Antibody Fv variants against a MoaD/ThiS family protein

The starting design is an antibody Fv that sits across strands and neighbouring loops of a MoaD/ThiS family protein from the TACK group. CDR-H3 and the light chain cover a largely hydrophobic surface, with polar contacts around it. All structures and binding effects described here are computed, and however plausible, none has been measured.

Target sequence: MICVDVRIIGLRRVSEKELYKICVESYNTVSDVIKIIESKLGYRFNLDEIMIVCNDKQVYVEETLPSSCENLVIFPLALGG

Starting design: VH: EVKLVESEGGLVQPGSSMKFSCTASGFTIKNDAMAWVRQVPGKGLEWVANINPKGDSTDYLDSLKSRFIISRDNAKNILYLQMSSLKSEDTATYYCARSLGGIGFSYWGQGTTLTVSS VL: DIVMTQSQKFMSTSVGDRVSVTCKASQNIDIYLAWYQQKPGQSPKALIYSASYRASGVPDRFTGSGSGTDFTLTINNVQSEDLAYFCQQAGKRGNTFGGGTKLEIK

Backbone model:
Amino acid sequence: MICVDVRIIGLRRVSEKELYKICVESYNTVSDVIKIIESKLGYRFNLDEIMIVCNDKQVYVEETLPSSCENLVIFPLALGG
Amino acid sequence: EVKLVESEGGLVQPGSSMKFSCTASGFTIKNDAMAWVRQVPGKGLEWVANINPKGDSTDYLDSLKSRFIISRDNAKNILYLQMSSLKSEDTATYYCARSLGGIGFSYWGQGTTLTVSS
Amino acid sequence: DIVMTQSQKFMSTSVGDRVSVTCKASQNIDIYLAWYQQKPGQSPKALIYSASYRASGVPDRFTGSGSGTDFTLTINNVQSEDLAYFCQQAGKRGNTFGGGTKLEIK
Repeated sequence: MICVDVRIIGLRRVSEKELYKICVESYNTVSDVIKIIESKLGYRFNLDEIMIVCNDKQVYVEETLPSSCENLVIFPLALGG
Repeated sequence: EVKLVESEGGLVQPGSSMKFSCTASGFTIKNDAMAWVRQVPGKGLEWVANINPKGDSTDYLDSLKSRFIISRDNAKNILYLQMSSLKSEDTATYYCARSLGGIGFSYWGQGTTLTVSS
Repeated sequence: DIVMTQSQKFMSTSVGDRVSVTCKASQNIDIYLAWYQQKPGQSPKALIYSASYRASGVPDRFTGSGSGTDFTLTINNVQSEDLAYFCQQAGKRGNTFGGGTKLEIK
């Protein structure tokens, strides 16, 4: 089981100080973590308008969540911000 | 440990060409956007070029488009900058960088110095 | 092009002080601003993304604030190795940098 702290930047409905601790199995993907966050927020991200970053490195939704990922941050991109 | 190491710089004359390479270790660049940024001694930083993870989308500082080419070899884990028709104003320390496109540059190489002087 | 201005090129300070480095954009860039630190003989290091988010491993004595056109990097408890700070516009309109602010430590 891998646990990651998730933070969301620049989404007006969500405080950027709020952390979501998400725990998943080692085979789970970044997409699985995003879906859990979407469910908790009642909100669907437009993937073209965000960047998902794990420890200062971009990750993609189809990737298995890296076991080294302690912090996952969802950043807004300028076009969709 | 993540490292980005640029190839050795040099002193060249105006009109010359030069190619820098940047070798990554401690991570695989294939999933990262990459960039070159340069710094004139004692002055600010200037973005040179970006390249997407696949290498099929590039962008350049407008004044450099005709003379500079960014490329990558993901199998070798290397980023490149081909520079042609070099001018004295190209004198700078060149940094290879891992890009979080639209957010910033998350990791910077050691830098390599190009001097263009007659 | 978006011009990023750091009006204070040099600032005198002492170890332990609190210092504010300012950066102004020529047009509204929302929160799309990054801050970098550069120590003598070293390459830049990311400090802040998106105006206020501290990059991995950056201590909480660094705080970013602002949006739109006016941005501030606040440095608490200045250290002897805190030298130069650059802002960067990280939006669609390119990757322009401020001219930098160098701290002169007494």

Binder residues carry H: or L: for the heavy or light chain, and target residues have no prefix. Numbering is sequential along each chain. At the start, H:L100 rests on M51, V53, K57 and Q58, while H:I103, L:Y49, L:S50 and L:Y53 gather around F75. Each variant is built on the best design so far, called the parent sequence, and its substitutions are kept only if it does better.

H:R98S/L:I31M replaces an arginine that hydrogen-bonds to the D56 backbone and an isoleucine that grazes I9, G10 and P76. The variant is predicted to lose affinity. Neither new residue holds a steady contact, and packing on M51, P76 and L77 is reduced elsewhere. Serine is probably too short to reach D56, though either substitution could be responsible.

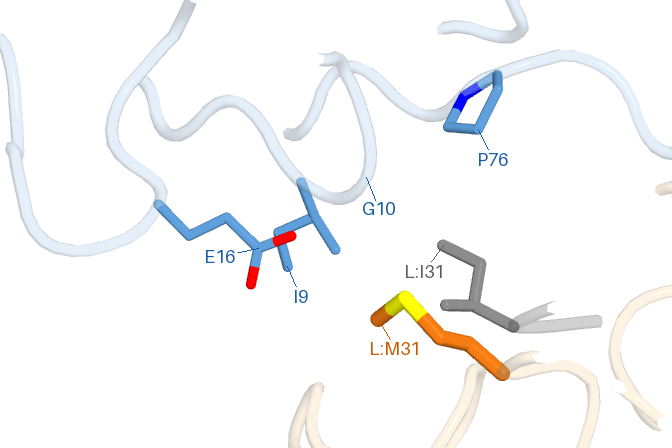
L:I31M near I9, G10, E16 and P76, with the old side chain gray, the new one orange and target residues blue. Each close-up shows one of several predicted models, with close polar atoms joined by dashes; a bond that most other predictions lack is treated as absent in the text.

H:G101K adds a long, charged side chain in CDR-H3, where glycine lightly touches M51 and L77. Predicted binding seems weaker than for the parent sequence. The lysine only brushes M51, so in this setting it may bring bulk and charge with little in return.

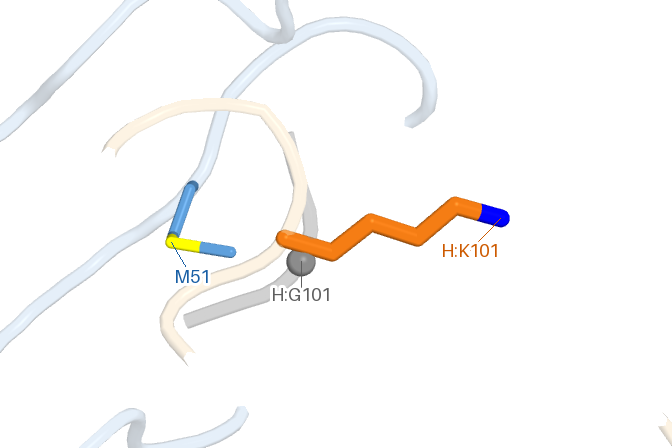
H:G101K with target M51.

H:N31Q/H:S106V alters a CDR-H1 residue whose backbone hydrogen-bonds to Y60 and a CDR-H3 serine at the edge of D56. With this pair included, the binder is expected to fall far behind the parent sequence. No reliable binding arrangement emerges, so contacts cannot explain the loss.

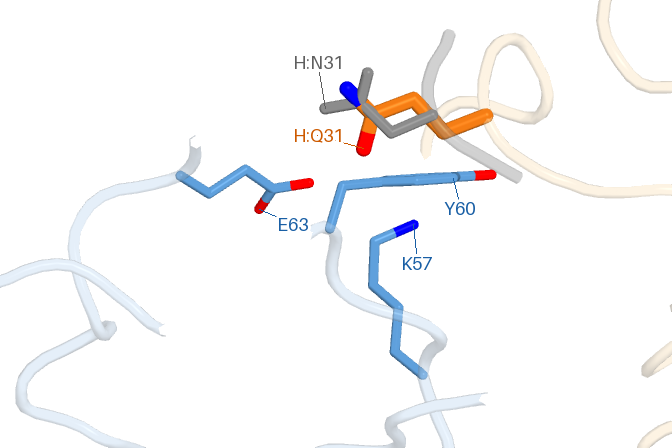
H:N31Q with target K57, Y60 and E63.

H:R98Y/L:G94T changes the arginine bonded to the D56 backbone and a CDR-L3 glycine with no stable contact. Computed affinity turns out higher, and this becomes the parent sequence. H:Y98 packs against K57 and hydrogen-bonds to the Q58 backbone, while L:T94 stays unengaged. The binder shifts, bringing H:F27 onto K57 and H:N31 against Y60. H:D32 trades its K57 salt bridge for a hydrogen bond to Y60, and some packing on P76 and L77 goes. An aromatic ring plausibly suits the long aliphatic stem of K57, but the tyrosine is not tested alone.

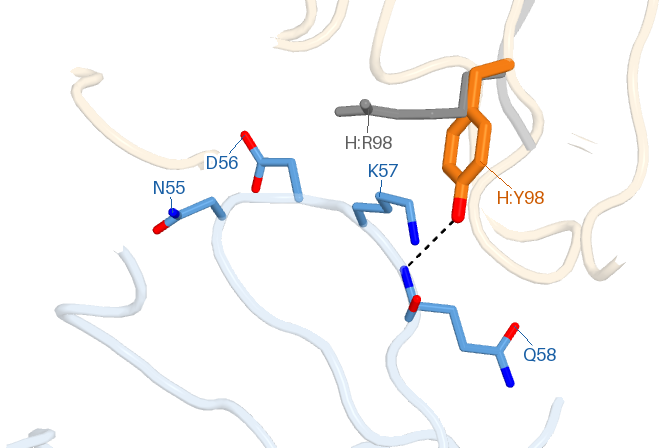
H:R98Y with target N55, D56, K57 and Q58.

L:Y32K/L:G91A replaces a CDR-L1 tyrosine now lying on A78 and a CDR-L3 glycine skimming A78, G80 and G81. Of the two, parent sequence and variant, neither is the better predicted binder. L:K32 hydrogen-bonds to the L79 backbone, L:A91 has no lasting contact, and H:L100 picks up Q58. The gains may simply offset the lost packing.

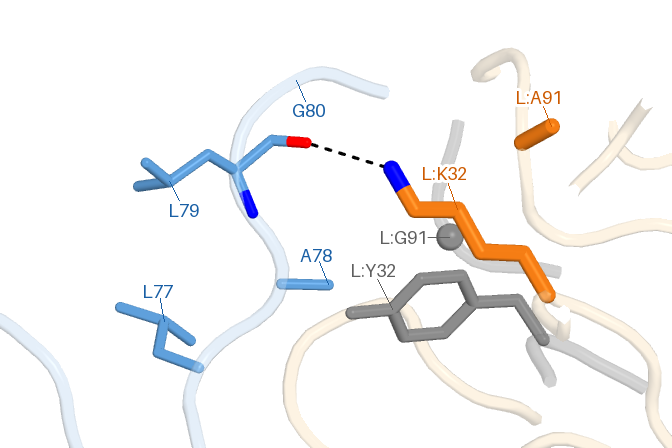
L:Y32K/L:G91A with target L77, A78, L79 and G80.

L:Y53I/L:A55E changes CDR-L2, where the tyrosine covers I9, V73 and F75 and the alanine just reaches D56. The variant is predicted to lose much of its affinity, and it cannot be placed on the target with confidence. Repulsion between the glutamate and D56 is one possible cause.

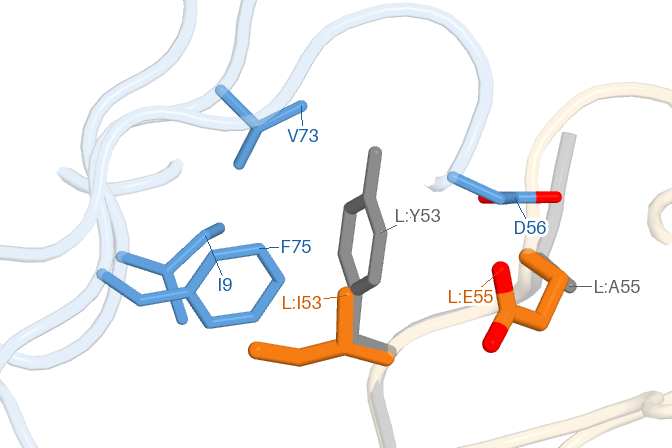
L:Y53I/L:A55E laid onto the parent sequence's pose, with target I9, D56, V73 and F75.

H:A33W puts a large ring at a CDR-H1 position with no steady contact. Modelled binding seems stronger than for the parent sequence, and the substitution is carried forward. The tryptophan lies against L79 and hydrogen-bonds to the G80 backbone. H:G101 gains a backbone-to-backbone bond with L79, while L:Y32 leaves A78. The benefit likely comes from engaging the target's C-terminal tail.

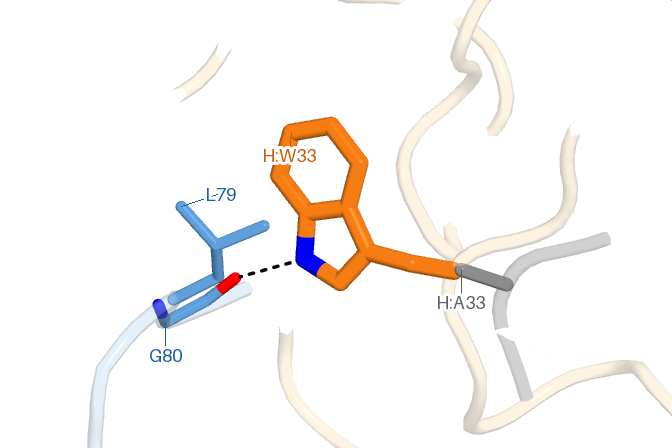
H:A33W with target L79 and G80.

H:D56S/L:R93K swaps a CDR-H2 aspartate that has no stable target partner and a CDR-L3 arginine resting on L79. With both included, the binder is expected to track the parent sequence closely. The serine is likewise unengaged and the lysine only grazes L79, suggesting that the arginine's packing contributes little.

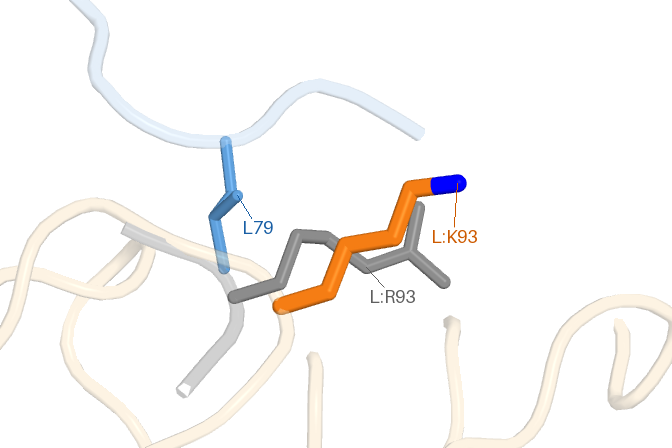
L:R93K with target L79.

H:G101K/L:Y53A replaces the glycine now bonded to the L79 backbone and the tyrosine over I9, V73 and F75. Predicted affinity turns out higher, making this the parent sequence. L:A53 still meets I9 and F75, whereas H:K101 loses the backbone bond and merely brushes M51 and L77. H:W33 comes off L79, but H:L100 gains Q58, and both H:I103 and L:Y32 settle on L77. Removing the ring may let these neighbours seat better. H:G101K alone was unfavorable on an earlier background, so its share here is unclear.

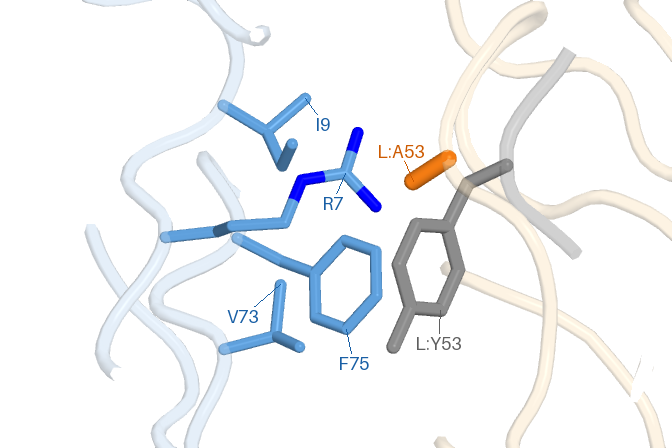
L:Y53A with target R7, I9, V73 and F75.

H:N31V/H:L100V changes the asparagine against Y60 and the leucine spanning M51, V53, D56, K57 and Q58. Between parent sequence and variant, the parent is by far the better predicted binder. The variant has no dependable pose. Valine may be too short to fill the leucine's place, although H:N31V could also contribute.

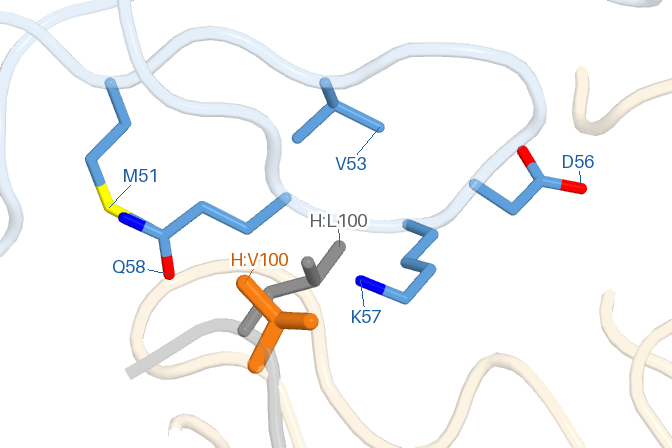
H:L100V with target M51, V53, D56, K57 and Q58.

L:A55L/L:G91D enlarges two small residues in faint contact with D56 and A78, respectively. The variant is predicted to lose affinity heavily. The leucine presses on D56, the aspartate skims L79, and H:Y107 gains K57. Packing is lost between L:Y49 and D56, L:S50 and F75, and H:N31 and Y60. Crowding at D56 or a charge beside the nonpolar tail could be to blame.

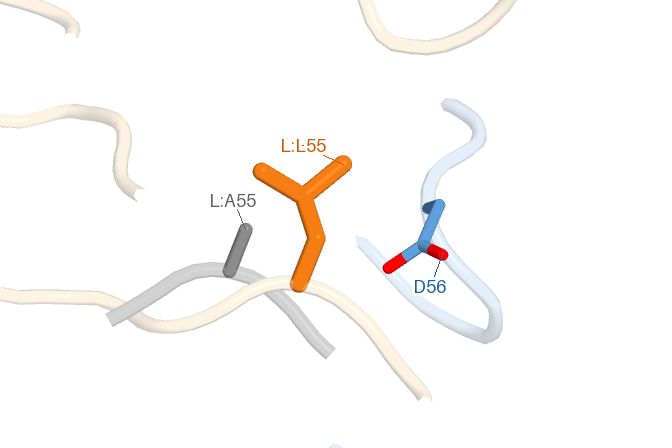
L:A55L with target D56.

H:N31H/H:D32R alters the asparagine on Y60 and an aspartate now only glancing off K57 and Y60. Computed binding strength seems level with the parent sequence. H:H31 keeps the backbone bond to Y60, which needs no particular side chain, and H:R32 bonds to the Q58 backbone. That may compensate for lost packing on Y60 and between H:F27 and K57.

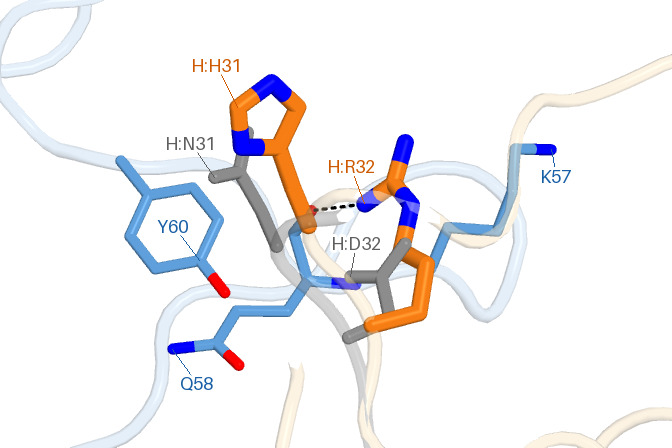
H:N31H/H:D32R with target K57, Q58 and Y60.

H:S106K/L:S52H replaces two serines: the first sits against D56 and bonds to its backbone, and the second hydrogen-bonds to E16. As long as this pair is included, the binder is expected to underperform the parent sequence badly. Its placement is uncertain, perhaps because larger side chains do not fit these close polar contacts.

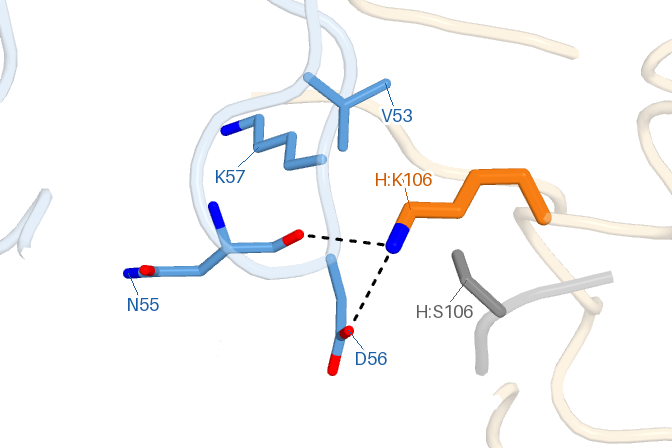
H:S106K with target V53, N55, D56 and K57.

H:K101R/H:Y107W changes the lysine near M51 and L77 and a CDR-H3 tyrosine that lies on D56 and bonds to the N55 backbone. Modelled affinity turns out essentially unchanged. The arginine is as loosely engaged as the lysine, the tryptophan rests on K57 instead, and L:Y49 loses its packing on D56. The new ring contact apparently balances those given up.

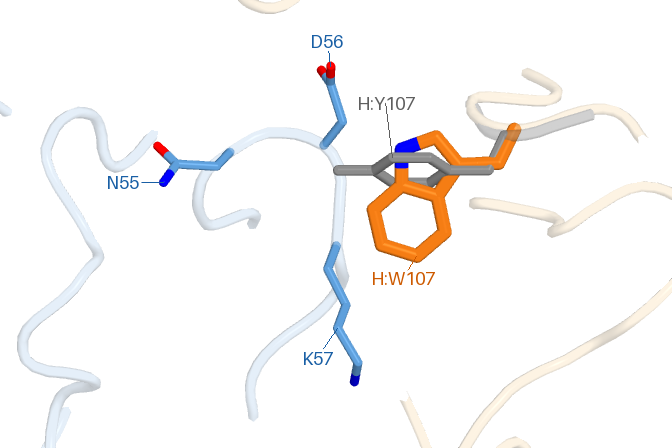
H:Y107W with target N55, D56 and K57.

H:D32L/L:Y32N replaces the aspartate bordering K57 and Y60 and the tyrosine that now covers P76, L77 and A78 and bonds to the L77 backbone. Of the two designs, the parent sequence is predicted to bind far better. No trustworthy pose is found for the variant. Asparagine probably cannot match the ring's coverage, but the leucine's effect cannot be separated out.

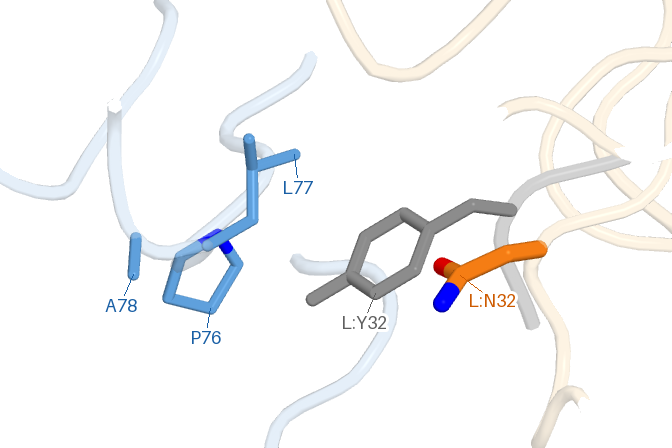
L:Y32N with target P76, L77 and A78.

L:S56I changes a CDR-L2 serine that touches N55 and hydrogen-bonds through its backbone to D56. The variant is predicted to keep the affinity of the parent sequence. Isoleucine preserves both contacts and adds packing on D56, so the backbone probably matters more here than the side chain.

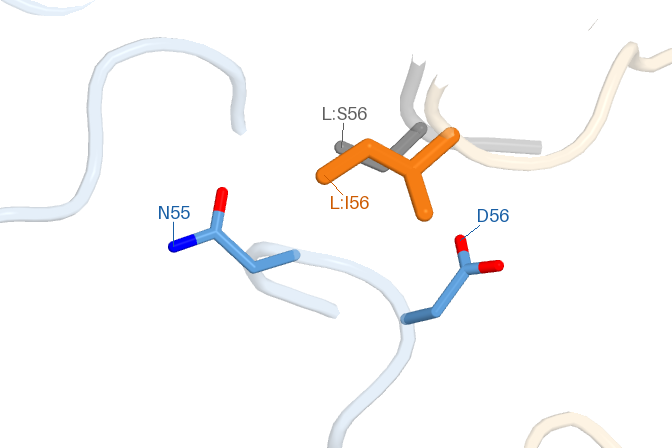
L:S56I with target N55 and D56.

The best design overall carries H:A33W/H:R98Y/H:G101K/L:Y53A/L:G94T. It has a confidently modelled interface and is predicted to bind far better than the starting design.

Final design: VH: EVKLVESEGGLVQPGSSMKFSCTASGFTIKNDWMAWVRQVPGKGLEWVANINPKGDSTDYLDSLKSRFIISRDNAKNILYLQMSSLKSEDTATYYCAYSLKGIGFSYWGQGTTLTVSS VL: DIVMTQSQKFMSTSVGDRVSVTCKASQNIDIYLAWYQQKPGQSPKALIYSASARASGVPDRFTGSGSGTDFTLTINNVQSEDLAYFCQQAGKRTNTFGGGTKLEIK

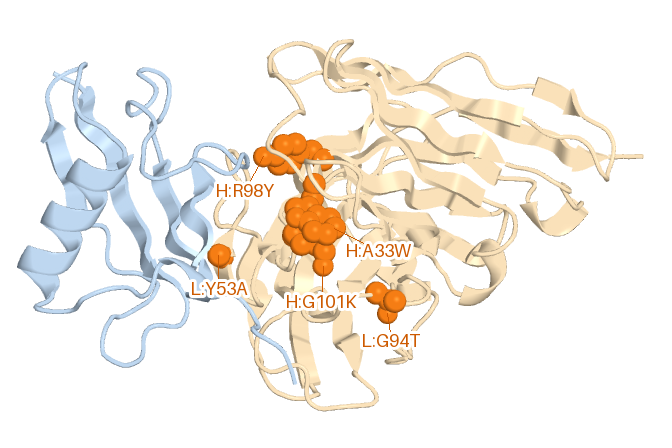
The final complex, with the target pale blue, the binder pale orange and side chains that differ from the start as orange spheres.

For this target, the predictions favor hydrophobic cover over M51, V53, F75 and L77, supplied by H:L100, H:I103 and the rings of L:Y32 and L:Y49, with alanine sufficient at L:53. They also favor an aromatic at H:98 against K57, and hydrogen bonds along N55 to Y60 from H:N31, H:Y98, H:S106, H:Y107 and L:S56. Tryptophan at H:33 is the only substitution that helps in isolation, although its tail contacts are not steady in the final complex.

The cautions are less certain because they come from paired substitutions. The predictions favor keeping H:S106, L:S52 and L:A55 small, and they argue against shortening H:L100, placing an acid beside D56, or removing the L:Y32 ring while it covers P76 to A78.